Designing an antibody Fv against an allene oxide cyclase barrel-like protein

The target is an allene oxide cyclase barrel-like domain-containing protein from Actinomycetes.

Target sequence: MYDNLHEILTSFGADIDFENPKLGQSGWYKADLVVPDEGRVGTVDGGYRLVLHRESDGMPMVHLSETLSFPQGDVHVQAWAEFPNLSNGDWLYCPAVGISGELTGRQGFRQWRPVELGKLAEAKVILFTSPTS

Starting Fv, numbered sequentially along each chain: VH: DVQLQESGPSLVKPSQTLSLTCSVTGDGVRSIDISWIRKFPGNRLEYMGYVAFFIDQYYNPSLKSRISITRDTSKNQYYLDLNSVTTEDTATYYCANFGGEYWGQGTLVTVSA VL: DIVLTQSPATLSVTPGNSVSLSCRASQSKYPLRHWYQQKSHESPRLLIKYSKELESGIPSRFRGRGRGTRFRLSINSVETEDFGMYFCQQDGSSNDTFGGGTKLEIK

The predicted pose of the binder on its target:
Amino acid sequence: MYDNLHEILTSFGADIDFENPKLGQSGWYKADLVVPDEGRVGTVDGGYRLVLHRESDGMPMVHLSETLSFPQGDVHVQAWAEFPNLSNGDWLYCPAVGISGELTGRQGFRQWRPVELGKLAEAKVILFTSPTS
Amino acid sequence: DVQLQESGPSLVKPSQTLSLTCSVTGDGVRSIDISWIRKFPGNRLEYMGYVAFFIDQYYNPSLKSRISITRDTSKNQYYLDLNSVTTEDTATYYCANFGGEYWGQGTLVTVSA
Amino acid sequence: DIVLTQSPATLSVTPGNSVSLSCRASQSKYPLRHWYQQKSHESPRLLIKYSKELESGIPSRFRGRGRGTRFRLSINSVETEDFGMYFCQQDGSSNDTFGGGTKLEIK
């Protein structure tokens, strides 16, 4: 559980036109998750695809899918997001679930926001323990 | 595995534009952010800037009026243009990825009349 | 702007002895620090990232430490191949910068 991560982009790619995005276009990214003064605690391997335009307002909507890797285990993240929110500096809130190791079956959330576009984001990853284990 | 290679002229006259190319090859090359760094005589390093993915360039403020960093994703090439050079721009120029794991060999550019 | 001040500028050491190199940032914002080694006629080589993470292939005699604005690189039992320049770098800021360097030379 981490509420003070810096997320440092290490590689990425996209075929999406950020000014005029089209259905089916996508991107991918890899990042390090770093606790200030403590070092790297995990990694991110993620992607997104523009899947539809929302009927009510035409908003381009993407589906995000990520695997976060920690020494304690892996975390899977899936979410729908408005495409501009990937780059506008607002917090993106995503449901998260532990899929391996000590984290298996725990549920929680993953948040991030870009601080320096294409390089640095702030992030949180919080998984709750089961109340009835 | 990623390899970076700088190319361009080794001699440029004052007031001209210095133009360099960074060629990126190897696995995972499709979307590596590339920075340009130069080393002056006397071993001082200067971070010059980068081009981020789609629209954002960062340029060192001391170079902002003279520098342009661009990319051609179809060729996996990154370009540095430095306008109106003087002898103070004589340095070894490097391209590197953001993580600093991969550096080119560097190319010495001398600015002289 | 963040300024990185490295000290000392030159450090003379007999092989086998241990040394410590300092880097101080003018601000604590985004305190992500890296250390590089540069030998004559070579490109910089990443030694340590995120203040303390040793890069793959770097000998365990190198160690990074630091918090906030103060960071150090230690080399236990300096070997002859360790002589050269050492630079710290500030990462995670729109004005990425390098320190002025420390020259490690044989005493």

Every structure and binding effect here is a computer prediction, not a measurement.

In which direction does light-chain E53M/D96T push predicted binding? Sharply downward from the starting design, our baseline. Light-chain E53 in CDR-L2 forms a salt bridge with target R40, and D96 in CDR-L3 with target K119. The variant has no reliable pose to inspect, but neither replacement carries a charge, so losing those pairings is a plausible cause.

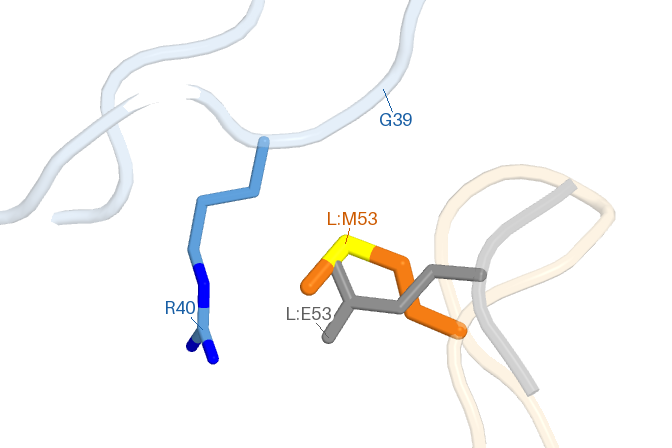
Light-chain E53M, with the old side chain gray, the new one orange, and target G39 and R40 blue. In every panel, a dashed line is a polar contact in that particular model; some don't hold up in repeat predictions, and the text doesn't count them.

What is the computed verdict on heavy-chain Y50F/F54I with light-chain L32V? Very detrimental. Heavy-chain Y50 hydrogen-bonds to target E116, which phenylalanine cannot do. Heavy-chain F54 rests against target F18 and L117, and light-chain L32 against target I8; both replacements are smaller. With no trustworthy pose, we cannot tell which change matters.

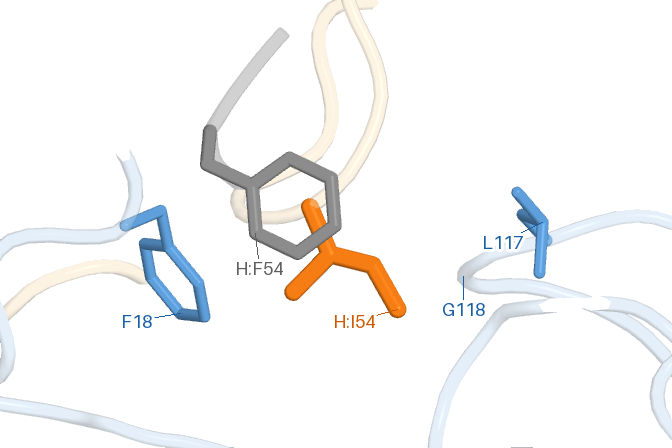
Heavy-chain F54I with target F18, L117 and G118.

Might heavy-chain R30H with light-chain Y50S make a weaker binder? Yes, it is predicted to be much weaker. Heavy-chain R30 has no lasting contact, whereas light-chain Y50 in CDR-L2 lies across target I8, D32, V34 and R40 and hydrogen-bonds to D32. Serine is too small to cover that surface, making it the likelier culprit, though the variant's placement is uncertain.

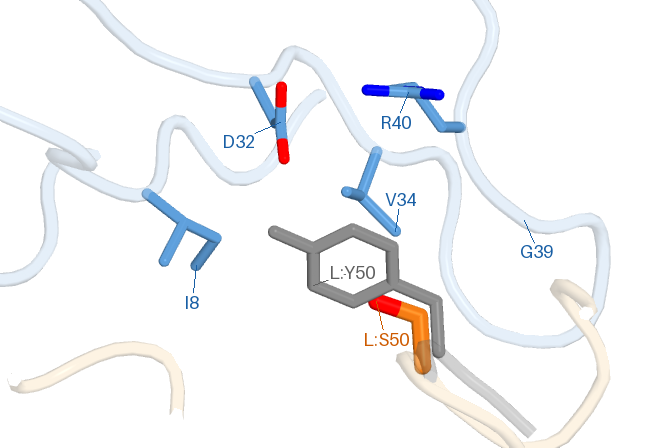
Light-chain Y50S, laid onto the earlier design's pose, with target I8, D32, V34 and R40.

Does heavy-chain S31A with light-chain D96I raise, lower or preserve predicted binding? It lowers it greatly. Heavy-chain S31 in CDR-H1 nestles against target F12 and hydrogen-bonds to its backbone. Alanine lacks the hydroxyl, and light-chain I96 cannot pair with the charge of target K119. Either could be costly, and no dependable pose emerges.

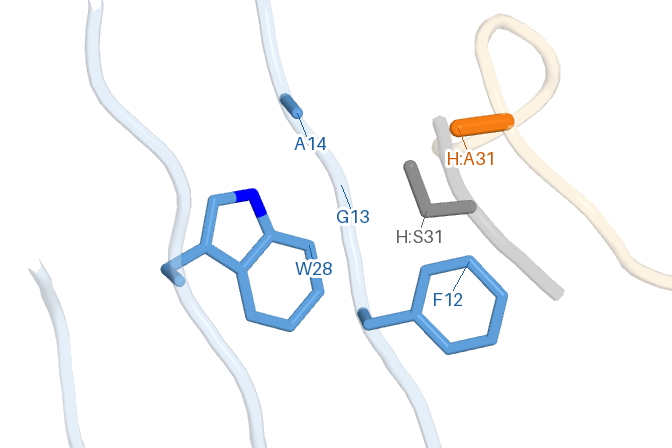
Heavy-chain S31A with target F12, G13, A14 and W28.

Is heavy-chain D56Y with light-chain K52R/E53D predicted to be the better binder? Yes, and it becomes the baseline. Heavy-chain Y56 keeps the contact with target L117, and a ring probably suits that leucine better than a carboxylate does. Light-chain R52 extends from target E38 to G39, while light-chain D53 trades the R40 salt bridge for a hydrogen bond to its backbone, so that bridge appears dispensable. Light-chain K49 also no longer sits near the like-charged R40. The substitutions share the credit.

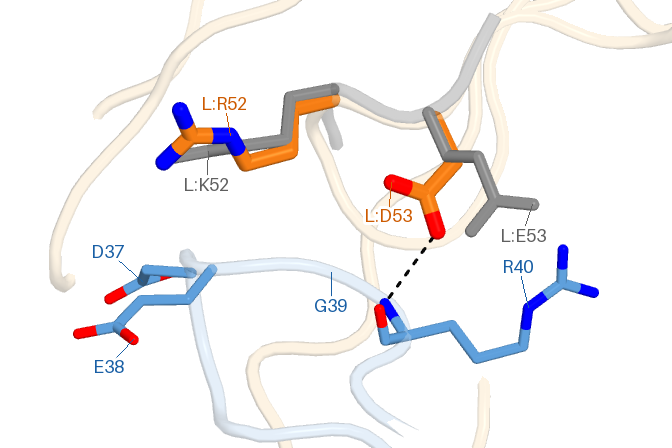
Light-chain K52R/E53D with target D37, E38, G39 and R40.

Which way does heavy-chain D33N/F53L move predicted binding? It stays about level, so the baseline stands. Heavy-chain N33 remains against target F12 and adds a hydrogen bond to its backbone, while heavy-chain S31 loses its own. In CDR-H2, L53 keeps target F12 and exchanges L9 and G118 for F18. Gains and losses may cancel, with leucine still suiting this hydrophobic patch.

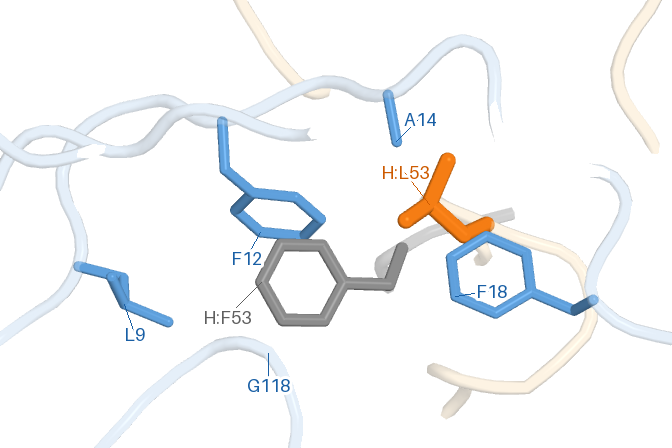
Heavy-chain F53L with target L9, F12, A14, F18 and G118.

And the computed verdict on heavy-chain D33M with light-chain S93F? Neutral, and neither is kept. Heavy-chain M33 reaches target T10 as well as F12. Where light-chain S93 only grazes target E116, F93 hydrogen-bonds to its backbone and leans on V115 and L120. The added contacts bring no evident gain, and the structure does not say why.

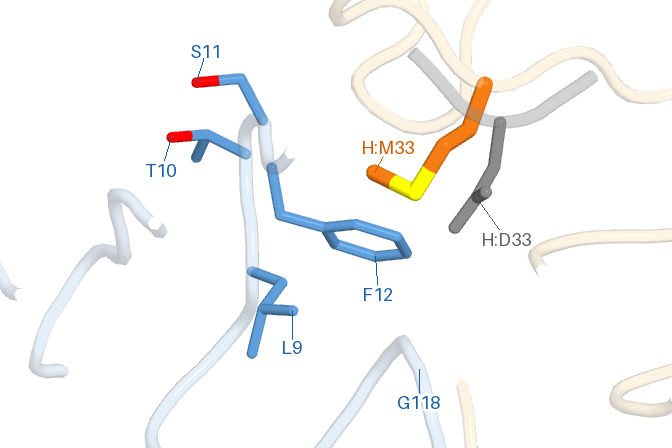
Heavy-chain D33M with target L9, T10, S11, F12 and G118.

Would heavy-chain F53D with light-chain Y30L weaken binding? Yes, the prediction is weaker. Heavy-chain F53 covers target L9, F12 and G118, but aspartate merely brushes F18. Light-chain L30 keeps the tyrosine's contact with target L120. Since leucine is tolerated at heavy-chain 53 in the earlier pair, a short, charged group facing nonpolar residues is the likelier problem.

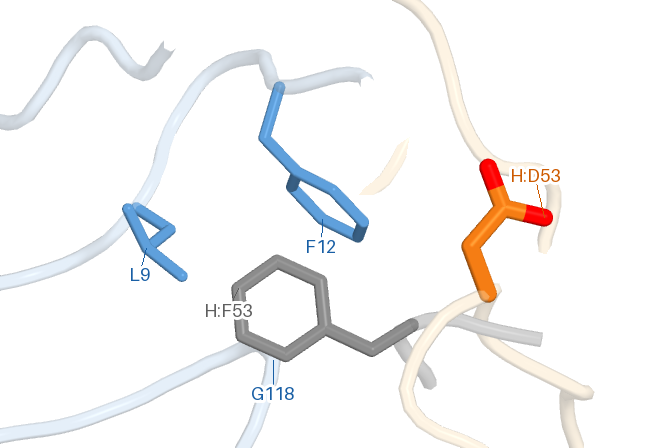
Heavy-chain F53D with target L9, F12 and G118.

Does heavy-chain S31H/F98E with light-chain Y50R raise, lower or preserve predicted binding? It lowers it steeply, leaving no credible pose. Histidine may crowd the spot that heavy-chain S31 occupies beside target F12 and W28. Glutamate removes the CDR-H3 ring lying against target K119, and any attraction to that lysine fails to rescue the variant. Arginine replaces the broad face of light-chain Y50 with a positive charge where target R40 lies. All are suspects.

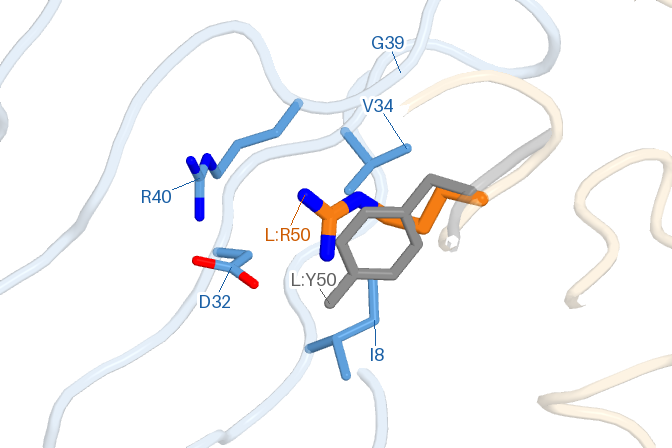
Light-chain Y50R, laid onto the earlier design's pose, with target I8, D32, V34 and R40.

Is heavy-chain A52F/Y58Q predicted to bind better? Yes, far better, and it is the new baseline. In CDR-H2, alanine reaches only target G118, whereas F52 spans L9, F12, L117 and G118, taking over L9 and G118 from heavy-chain F53. Heavy-chain Y50 gains hydrogen bonds to target E116 and the L117 backbone. Heavy-chain Q58 only skims E116, so filling the hydrophobic space probably matters most, though the phenylalanine is not tested alone.

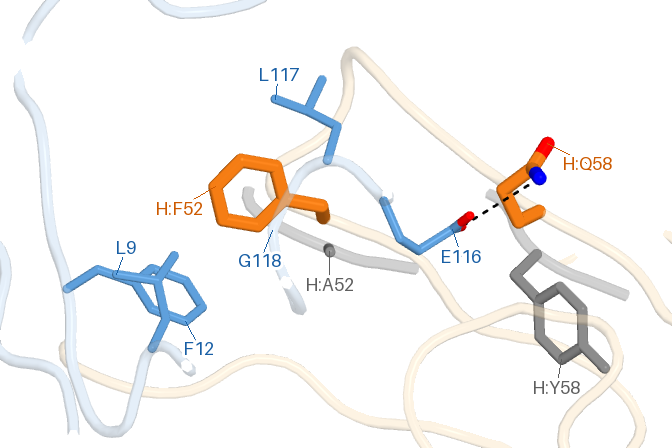
Heavy-chain A52F/Y58Q with target L9, F12, E116, L117 and G118.

In which direction does heavy-chain F52S with light-chain R52H push predicted binding? Far downward. Heavy-chain S52 retains only target F12, and heavy-chain S31 loses its hold on the F12 backbone and W28. Light-chain H52 meets target D37 instead of E38 and G39. The light-chain change may contribute, but serine, like alanine before it, seems too small for heavy-chain 52.

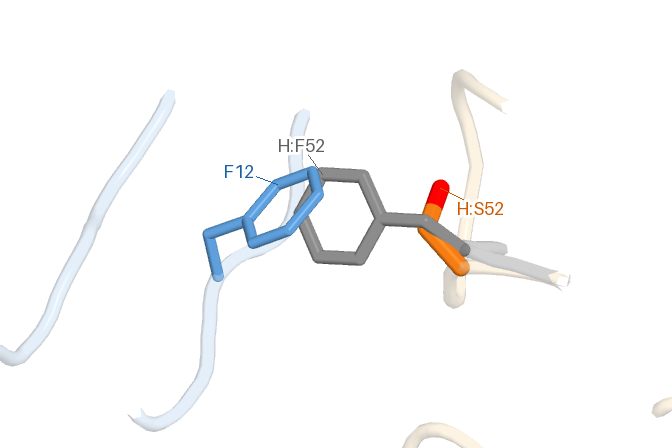
Heavy-chain F52S with target F12, the old binder laid onto the new pose.

What is the computed verdict on heavy-chain V29S with light-chain S93V? Beneficial, and both enter the baseline. Heavy-chain 29 in CDR-H1 has no persistent contact before or after. Light-chain 93 stays at the fringe, grazing target E116 and L120 rather than E116 and K119, and heavy-chain F98 loses touch with target F12. These contacts do not account for the gain.

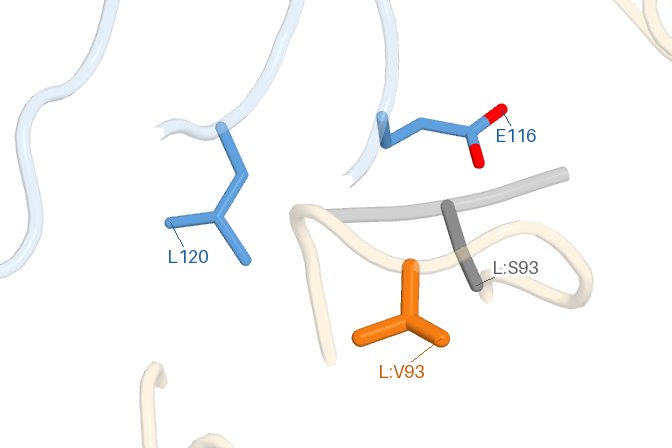
Light-chain S93V with target E116 and L120.

Might heavy-chain D33S/Q57T/G99N make a weaker binder? Yes, it is expected to be weaker. Heavy-chain S33 all but loses target F12, position 57 stays clear of the target, and N99 in CDR-H3 only brushes target I8, L9 and T10. Heavy-chain Y50 also stops pressing against target E116. Serine may be too short at 33, or the loop may need glycine's flexibility at 99.

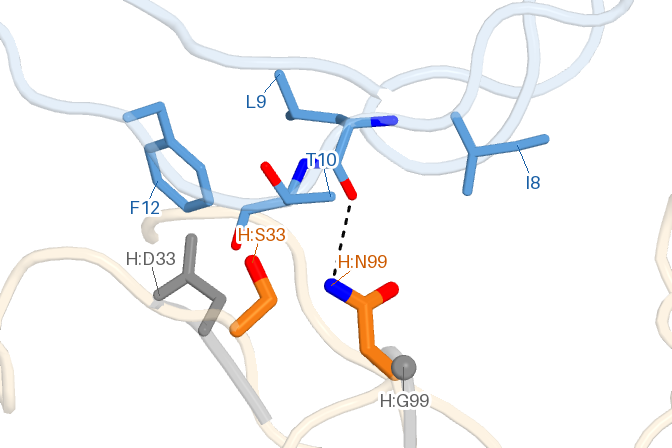
Heavy-chain D33S/G99N with target I8, L9, T10 and F12.

Does heavy-chain I32P/G99N raise, lower or preserve predicted binding? It lowers it. Proline gives up isoleucine's faint contact with target T10 and F12, and heavy-chain N99 again gains little. Neighboring heavy-chain S31 loses the F12 backbone bond and its contact with target W28, suggesting that proline's rigid backbone distorts CDR-H1, though the asparagine may share the blame.

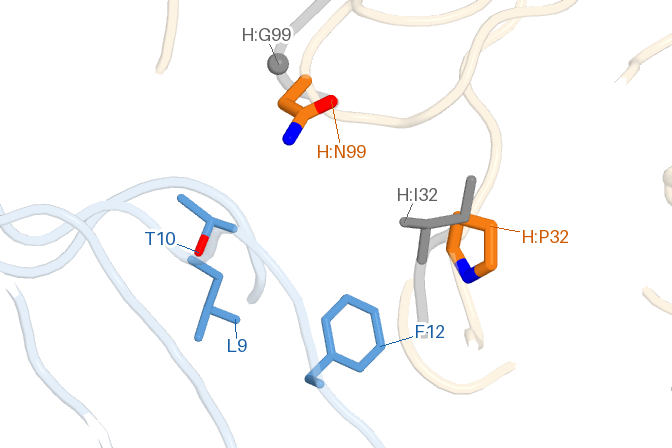
Heavy-chain I32P/G99N with target L9, T10 and F12.

Is light-chain S94N/D96N predicted to be the better binder? No, it is predicted worse. Light-chain N94 preserves the backbone hydrogen bond to target E116, but N96 drops the salt bridge and scarcely reaches target K119. Heavy-chain Y50 loses E116 too. Asparagine is nearly aspartate's shape, so the missing charge is the natural explanation, consistent with the threonine and isoleucine variants.

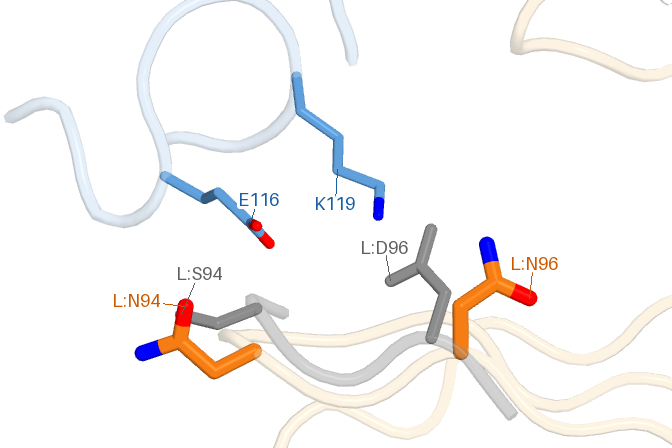
Light-chain S94N/D96N with target E116 and K119.

Which way does heavy-chain G99N with light-chain G92S move predicted binding? Downward. Heavy-chain N99 again only skirts target I8, L9 and T10, while light-chain S92 grazes target E116 without glycine's light touch on K119 and L120. Heavy-chain Y50 loses its bond to E116, and like charges draw together: light-chain D96 with target E116, and light-chain K49 with target R40. G99N has now accompanied a loss with several different partners, which implicates it without isolating it.

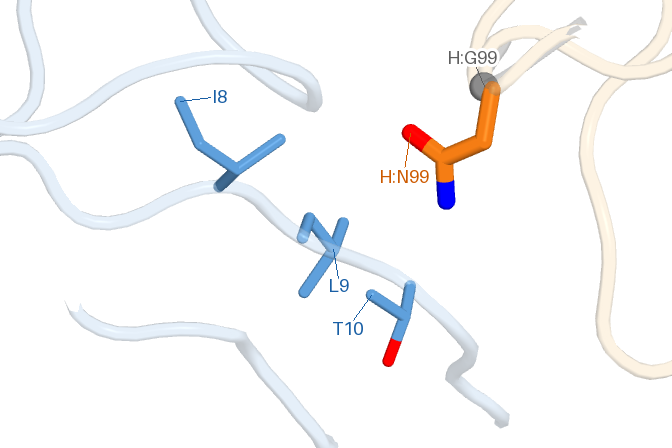
Heavy-chain G99N with target I8, L9 and T10.

And the computed verdict on heavy-chain D33S with light-chain Y30G/R33Y? Detrimental. Light-chain Y30 in CDR-L1 covers target H6, V115 and L120, and glycine abandons them all. Heavy-chain S33 keeps target F12 this time, light-chain 33 makes no stable contact either way, and heavy-chain Y50 loses its bond to target E116. The missing ring is the most visible cause, though not a proven one.

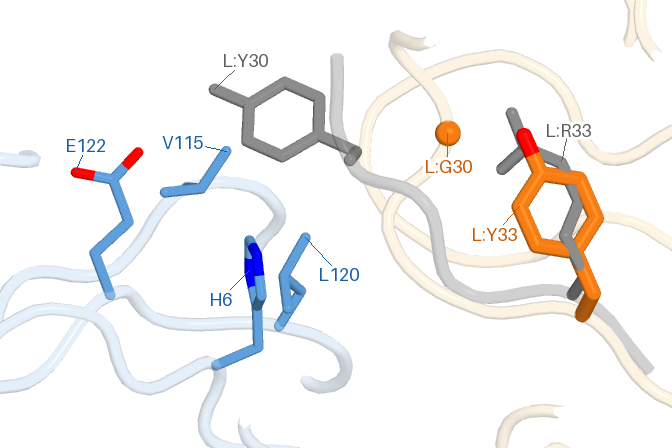
Light-chain Y30G/R33Y with target H6, V115, L120 and E122.

The best design is the baseline from round twelve, carrying heavy-chain V29S/A52F/D56Y/Y58Q and light-chain K52R/E53D/S93V. It is predicted to bind far better than the start, with a confidently modelled interface.

Final Fv: VH: DVQLQESGPSLVKPSQTLSLTCSVTGDGSRSIDISWIRKFPGNRLEYMGYVFFFIYQQYNPSLKSRISITRDTSKNQYYLDLNSVTTEDTATYYCANFGGEYWGQGTLVTVSA VL: DIVLTQSPATLSVTPGNSVSLSCRASQSKYPLRHWYQQKSHESPRLLIKYSRDLESGIPSRFRGRGRGTRFRLSINSVETEDFGMYFCQQDGVSNDTFGGGTKLEIK

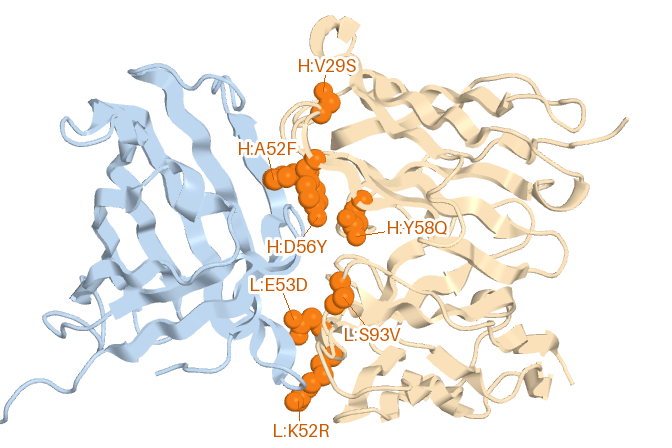
The whole final complex, with the target pale blue, the binder pale orange, and side chains that differ from the start as orange spheres.

So what does this target want? The predictions favor hydrophobic bulk over target L9, F12, F18, L117 and G118: phenylalanine at heavy-chain 52, a nonpolar residue at 53 and tyrosine at 56. Beside them, they favor a small heavy-chain S31 bonded to the F12 backbone.

Around target E116 and K119, the favored partners are mostly polar. Light-chain D91 and D96 pair with the lysine, heavy-chain Y47 hydrogen-bonds to it and F98 lies against it, while heavy-chain Y50 and the light-chain S94 backbone hydrogen-bond to E116. Elsewhere the models favor light-chain Y50 across target I8, D32, V34 and R40, light-chain R52 and D53 along target E38 to R40, and light-chain Y30 over target H6, V115 and L120.

Since every round combines substitutions, the cautions are inferences. The predictions argue against neutralizing light-chain D96, replacing light-chain Y30 or Y50, shrinking heavy-chain F52, and putting aspartate at heavy-chain 53, proline at 32, serine at 33 or asparagine at 99.